Nanobody variants against an Alkalibacillus nucleotidyltransferase

The surface this nanobody covered on its target, a nucleotidyltransferase from Alkalibacillus, was mostly helical, with a short loop alongside. It mixed basic side chains and asparagines with a hydrophobic patch.

Target sequence: MDSSKELRWKQRFDTFEQSFLMLAQYSEEIFEDDLEKAGFIHMFEVALEHGLNTIIDYLDAKNGVEVSSHRQAIKESAQYEFIANEQDWMKALNRQNLTHYIHTKKVIEQLVVDIQGQYYEQLKHFYVTLKEEKAS

Starting nanobody: EVQLVESGGGLVQPGGSLTLSCAASGSTSNINFMAWYRQAPGKKRELVAGISSEGDILYMDSVKGRFTISRDNAKNSVYLQMNSLRAEDTAVYYCAAIAEVGFGRVELYWGQGTLVTVSS

Predicted complex (target, then binder):
């Protein structure tokens, strides 16, 4: 195992941890206005991106697998315990990509609900599982 | 690179039905989302319906219950079944796709459009 690649995914995970813990503070928050909703969605997008980048470095460290997209990273990592549900990760990625082009109030409100009810739990499982592996 | 080709537009009477088709070609494995937009004369282009690679569906309120979006993964195609058509549905309908082109980078691709006219 290449020790520099092990260090890289662990450092990437530390960056994910910072963004995840910020998101976690609002995982059950009720948002009243559009600015709060946009801010929460942004926190989710940052955490998801850092999580995906951690997965990319993890795959390289463990198997030498090089991926060319976030979508491929999810597909290649589906066998690992830190991915509780591949489909939910794919849905999260698709929903993030949707917000680049579709910004209606209804889409934004539904995304907040889906993050809190579905996608946050995937990131939480990822966090807990990899935090334990990093410590061992 | 994704290419999108729409078909199925035409003239139809109020209360009638029409099915639009969109075939995707090129780099289709990275498509995350496909959608139908429409643009009526003098108005902005608006989303009508969308469907993700994982089967999640989105409709605008004005078409919910009347339009049904579906996809055929084997043909890389999406369809819009339009029922109970109204004069206000008259527009050029565009197929769109959102595809991943790199890490965290996406691009939006458009077809050339197909005209739907609802007139008695």

Numbering runs sequentially along each chain and follows no antibody scheme. At the start, the binder's CDR1 and CDR2 met the target around K91 and N94, while CDR3 stretched from the target's V67–S69 loop to its Y101. The framework reached target I102 and K106. All structures and outcomes here were computed, with a prediction standing in for any measurement. Each round was compared with the baseline, the best design up to that point.

1. D56→M replaced a CDR2 aspartate that lay against target K91 and formed a salt bridge with it. With this mutation, the binder was predicted to hold the target far less firmly, and the starting design remained the baseline. The complex could not be modelled reliably, so methionine's contacts were unknown. Removing an acid from beside a lysine was a plausible cause.

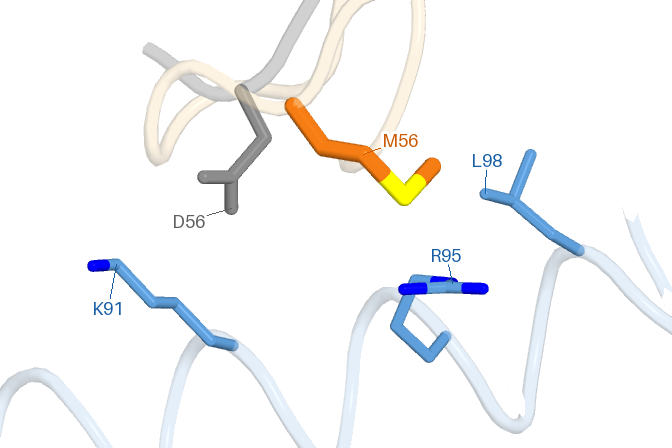
D56→M near target K91, R95 and L98, with the old side chain in gray, the new one in orange and target residues in blue. The close-ups each come from a single predicted structure, whose polar contacts are dashed; the text goes by what most predictions agree on, which may be fewer bonds.

2. E100→Y changed a CDR3 glutamate that rested on target S69 and H70 and hydrogen-bonded to the backbone of H70 and R71. The variant's predicted affinity was far below the baseline's, so glutamate stayed. No dependable binding geometry emerged. A carboxylate suits exposed backbone amides, and a bulky phenol probably could not take its place.

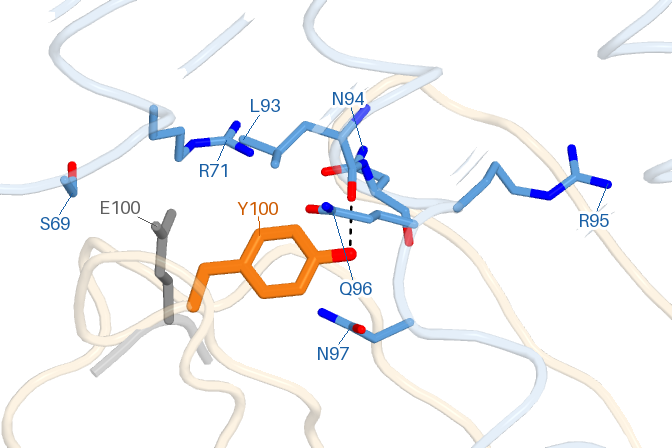
E100→Y, with target residues including S69, R71, N94 and N97.

3. N32→S shortened a CDR1 asparagine that touched target N94 and N97 and hydrogen-bonded to N94. Relative to the baseline, this made a much better predicted binder, and it was carried forward. Serine stayed against N94 and hydrogen-bonded to target R71, N94 and N97. Elsewhere, binder E54 gained a hydrogen bond to target Q87, and binder I98 reached N97. The smaller residue probably let the surfaces settle together.

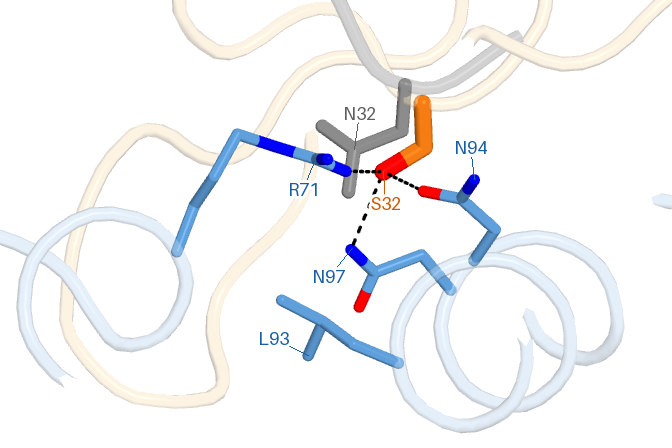
N32→S among target R71, L93, N94 and N97.

4. V106→H altered a CDR3 valine that sat against target N97, H100 and Y101, with a backbone hydrogen bond to Y101. With histidine, the modelled hold on the target was much weaker, and valine was kept. Histidine preserved those contacts and added hydrogen bonds to H100 and Y101, but binder S32 lost its bonds to target R71 and N94, as did binder E54 to Q87. Accommodating the ring may have shifted the other loops.

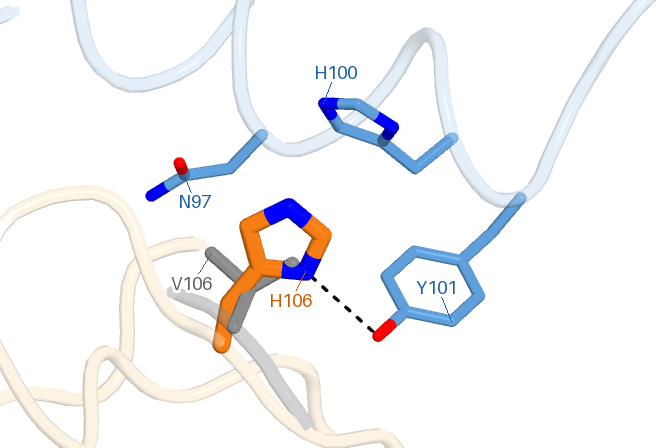
V106→H beside target N97, H100 and Y101.

5. D56→S put a small polar residue in place of the CDR2 aspartate paired with target K91. Computed affinity was lower than for the baseline, which stood. Serine made no persistent contact, and the hydrogen bonds from binder S32 to target R71 and N94, and from binder E54 to Q87, disappeared. Together with the methionine result, this suggested a preference for negative charge here.

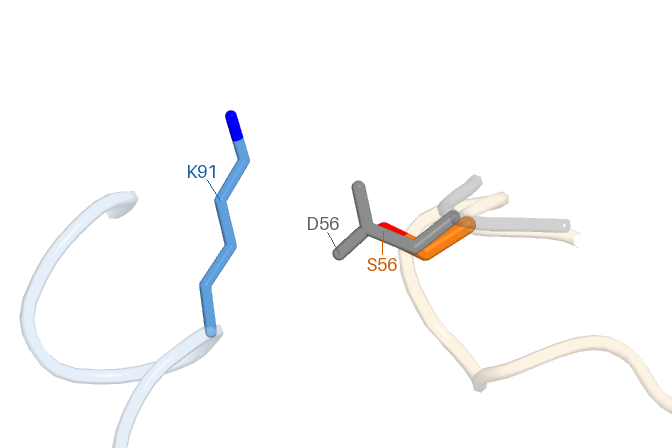
D56→S with target K91.

6. S32→D introduced an acid where the CDR1 serine hydrogen-bonded to target R71, N94 and N97. The result was a far poorer binder in the prediction, so serine remained. Aspartate formed a salt bridge with R71 and still bonded to N97, but no longer to N94. Binder E54 also lost target Q87, and binder I98 lost N97. Like the similarly sized asparagine, aspartate was probably too large, even with a complementary charge nearby.

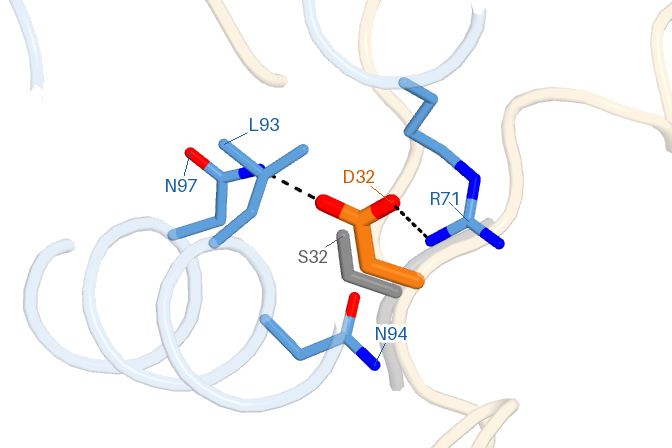
S32→D among target R71, L93, N94 and N97.

7. L108→F enlarged a CDR3 leucine that leaned on target Y101 and made a backbone hydrogen bond to it. The binder was predicted to grip the target much less firmly, and the mutation was dropped. Phenylalanine still touched Y101, but the backbone bond was gone, along with the contacts of binder E54 with target Q87 and the packing of binder E100 against H70. The ring likely displaced the main chain.

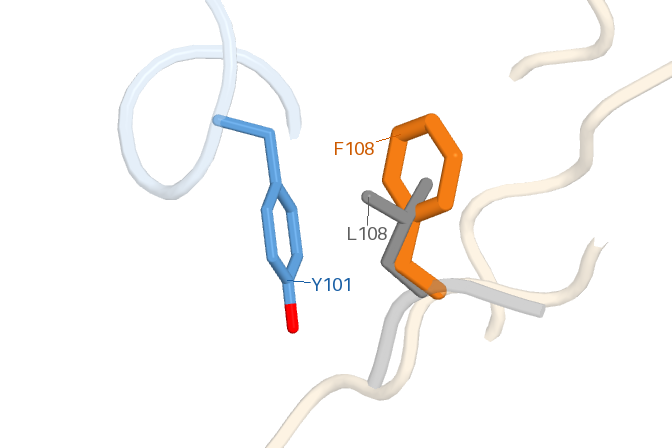
L108→F next to target Y101.

8. L58→W placed a large aromatic at a CDR2 position that only grazed target L98 and V107. Predicted affinity fell far below that of the baseline, so leucine stayed. Tryptophan settled against V107, while binder E54 lost its hydrogen bond to target Q87. These modest changes did not explain so large a drop.

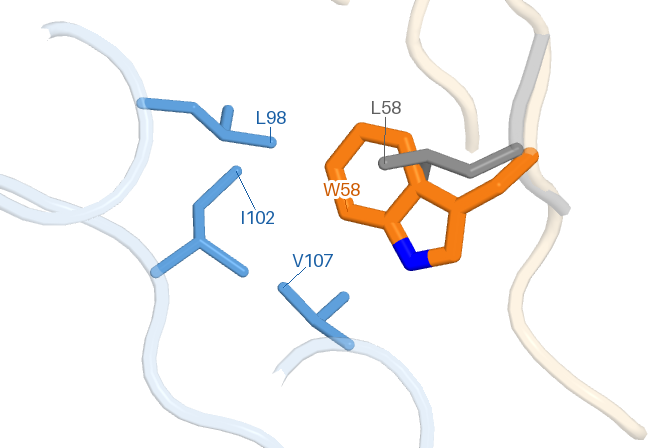
L58→W near target L98, I102 and V107.

9. I98→W replaced a CDR3 isoleucine nestled against target N97, L98 and Y101. Relative to the baseline, this gave a much poorer predicted binder, and it was set aside. The nanobody's placement was too uncertain to read contacts from. Most likely the indole needed more room than this enclosed position offered.

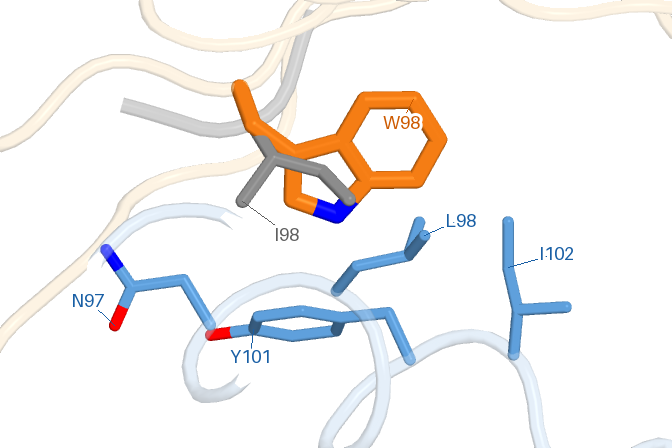
I98→W with target N97, L98, Y101 and I102.

10. S32→G removed the side chain of the CDR1 serine bonded to target R71, N94 and N97. With glycine, the binder was expected to hold the target about as firmly, and the baseline was unchanged. Glycine only brushed R71 and N94. Binder F33 gained contact with target I102, while binder D56 lost its salt bridge to K91. Since glycine matched serine where asparagine and aspartate did not, small size seemed to matter more than hydrogen bonding.

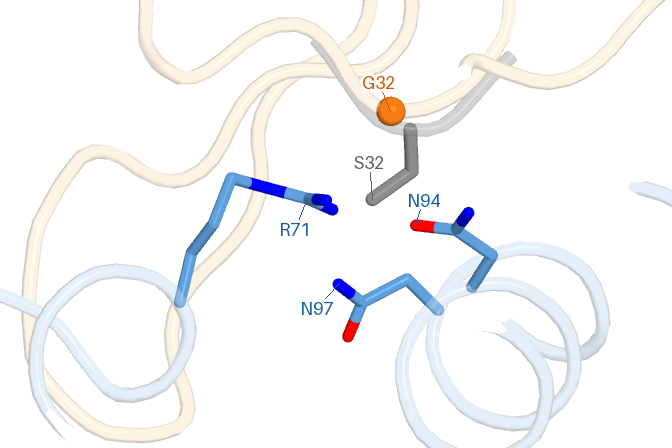
S32→G beside target R71, N94 and N97.

11. S29→D added an acid at a CDR1 position in only marginal contact with target R71. The variant's computed affinity was higher, and it became the baseline. The new contact was a backbone hydrogen bond to R71. No salt bridge appeared, so aspartate may have helped by steadying the loop or through longer-range attraction to the arginine.

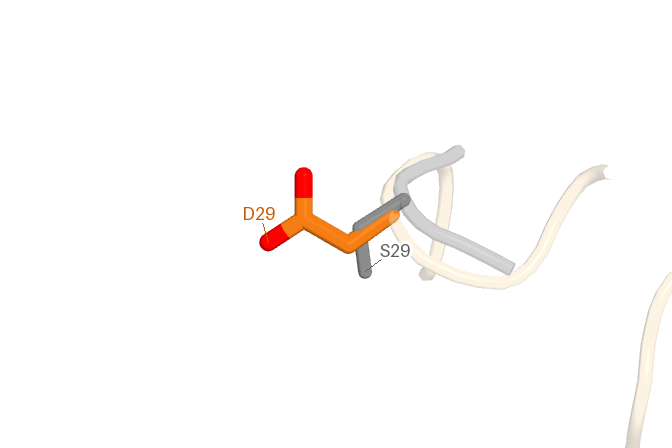
S29→D, with no target residue close enough to be drawn.

12. E100→S shortened the CDR3 glutamate that lay on target S69 and H70 and bonded to the backbone of H70 and R71. This made the nanobody a far poorer predicted binder, and glutamate was retained. Serine hydrogen-bonded to target N97 instead, and binder D56 lost its salt bridge to K91. With tyrosine also disfavored, the site appeared to need glutamate's combination of reach and a carboxylate.

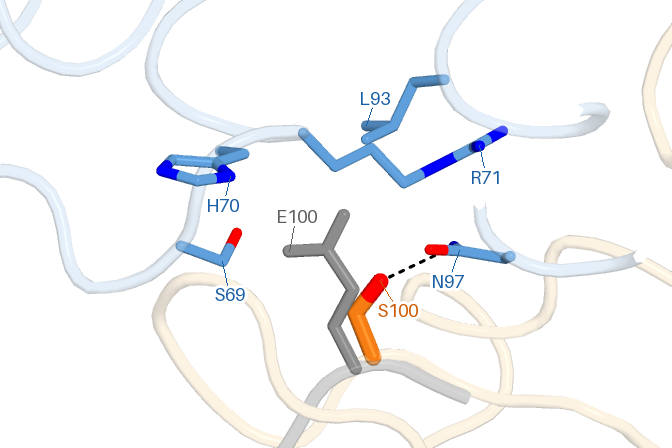
E100→S among target S69, H70, R71, L93 and N97.

13. F103→T exchanged a CDR3 phenylalanine spread across target I56, V67, S68, S69 and H70. The modelled hold on the target was about as firm as before, so the baseline kept phenylalanine. Threonine touched all of these except V67 and added a main-chain hydrogen bond with the backbone of S68, while binder D56 eased away from target K91. The new bond may have offset the smaller contact surface.

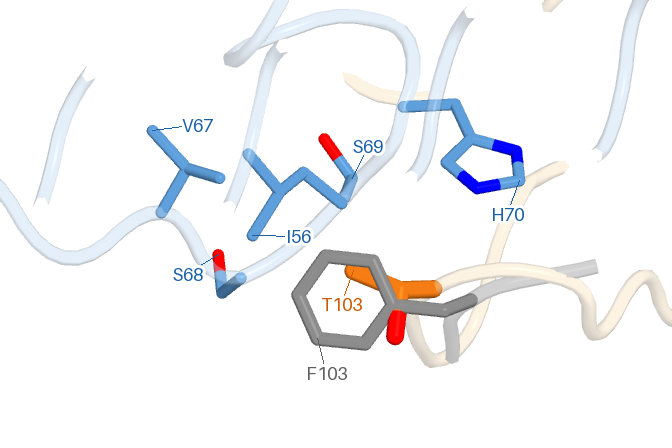
F103→T against target I56, V67, S68, S69 and H70.

14. S52→F put an aromatic ring on a CDR2 position that by then scarcely reached target N94. Predicted affinity rose above the baseline's, and the mutation was carried forward. Phenylalanine lay across target N94, R95 and L98. Binder E54 left target M90 and gained a hydrogen bond to N94 and a salt bridge with R95, binder F33 met I102, and binder D56 let go of K91. Covering more of the helix probably helped, as may the rearranged charge pairs.

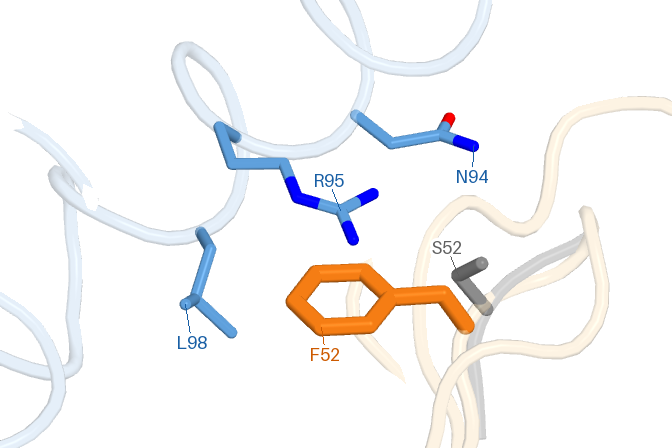
S52→F with target N94, R95 and L98.

15. S53→T added a methyl group to a CDR2 serine that hydrogen-bonded to target N94. Relative to the baseline, the variant was computed to be a roughly equivalent binder, and serine stayed. Threonine made only glancing contact with target R71 and N94, which suggested that this hydrogen bond contributed little on its own.

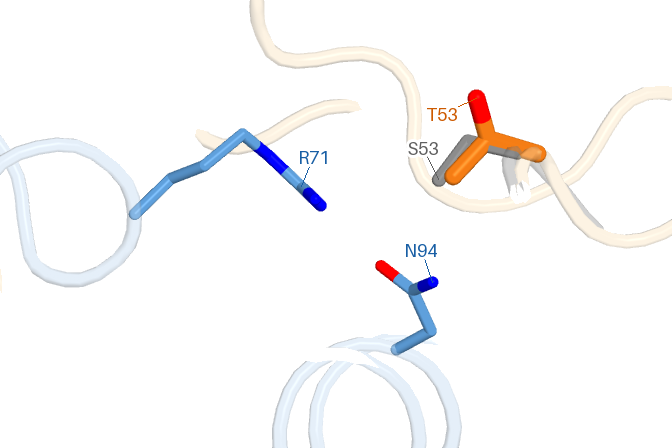
S53→T near target R71 and N94.

16. F52→V trimmed the CDR2 residue covering target N94, R95 and L98 to a small branched side chain. With valine, the binder was predicted to hold the target far less firmly, so phenylalanine was kept. Valine reached only N94, binder S53 lost its hydrogen bond to that residue, and binder E54 lost its salt bridge with R95. Hydrophobicity alone seemed insufficient, since valine, like serine, could not span the site.

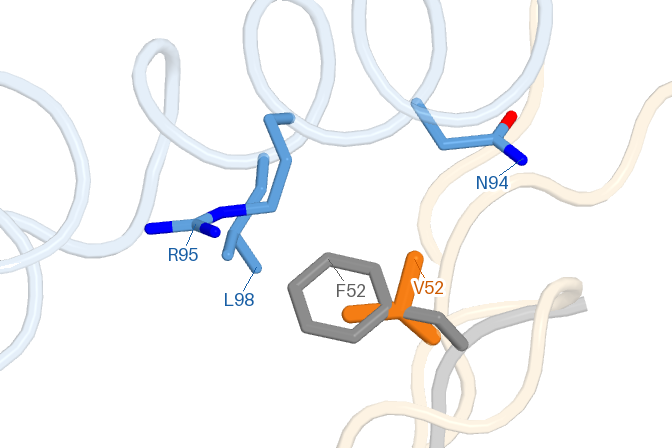
F52→V beside target N94, R95 and L98.

The best design overall was S29→D/N32→S/S52→F. It was predicted to bind far better than the start, and its interface was modelled with confidence.

Final nanobody: EVQLVESGGGLVQPGGSLTLSCAASGSTDNISFMAWYRQAPGKKRELVAGIFSEGDILYMDSVKGRFTISRDNAKNSVYLQMNSLRAEDTAVYYCAAIAEVGFGRVELYWGQGTLVTVSS

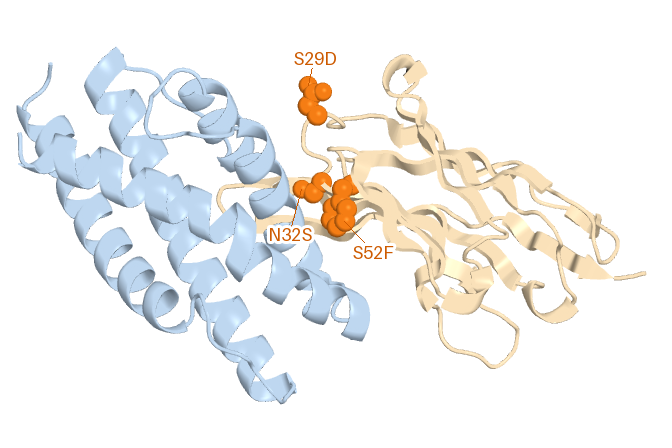
The whole final complex, with the target in pale blue, the binder in pale orange and the side chains that differ from the start as orange spheres.

Against this target, the predictions favored a close fit along the helix running from N94 to Y101. On the binder, that meant a very small residue at 32, serine or glycine, and a phenylalanine at 52 broad enough to cover target N94, R95 and L98. It also meant aliphatic side chains at binder I98, V106 and L108 around target Y101, with the backbone hydrogen bonds there intact.

The predictions also favored well-placed acids on the binder: glutamate at 100 to reach the backbone of target H70 and R71, aspartate at 29 toward R71, and aspartate at 56. In the final model, binder E54 and D56 both paired with target R95. Binder F33 and L47 covered target I102 and binder D61 paired with K106, although these positions, like 54, were never varied. Positions 53 and 103 both tolerated threonine.

The changes to avoid, by the same predictions, were rings in place of the aliphatic residues at binder positions 58, 98, 106 and 108, asparagine or aspartate at 32, a short side chain at 52, and loss of the acid at 56 or 100. An extra hydrogen bond or salt bridge was no guarantee of better predicted binding when the side chain making it disturbed the surrounding contacts.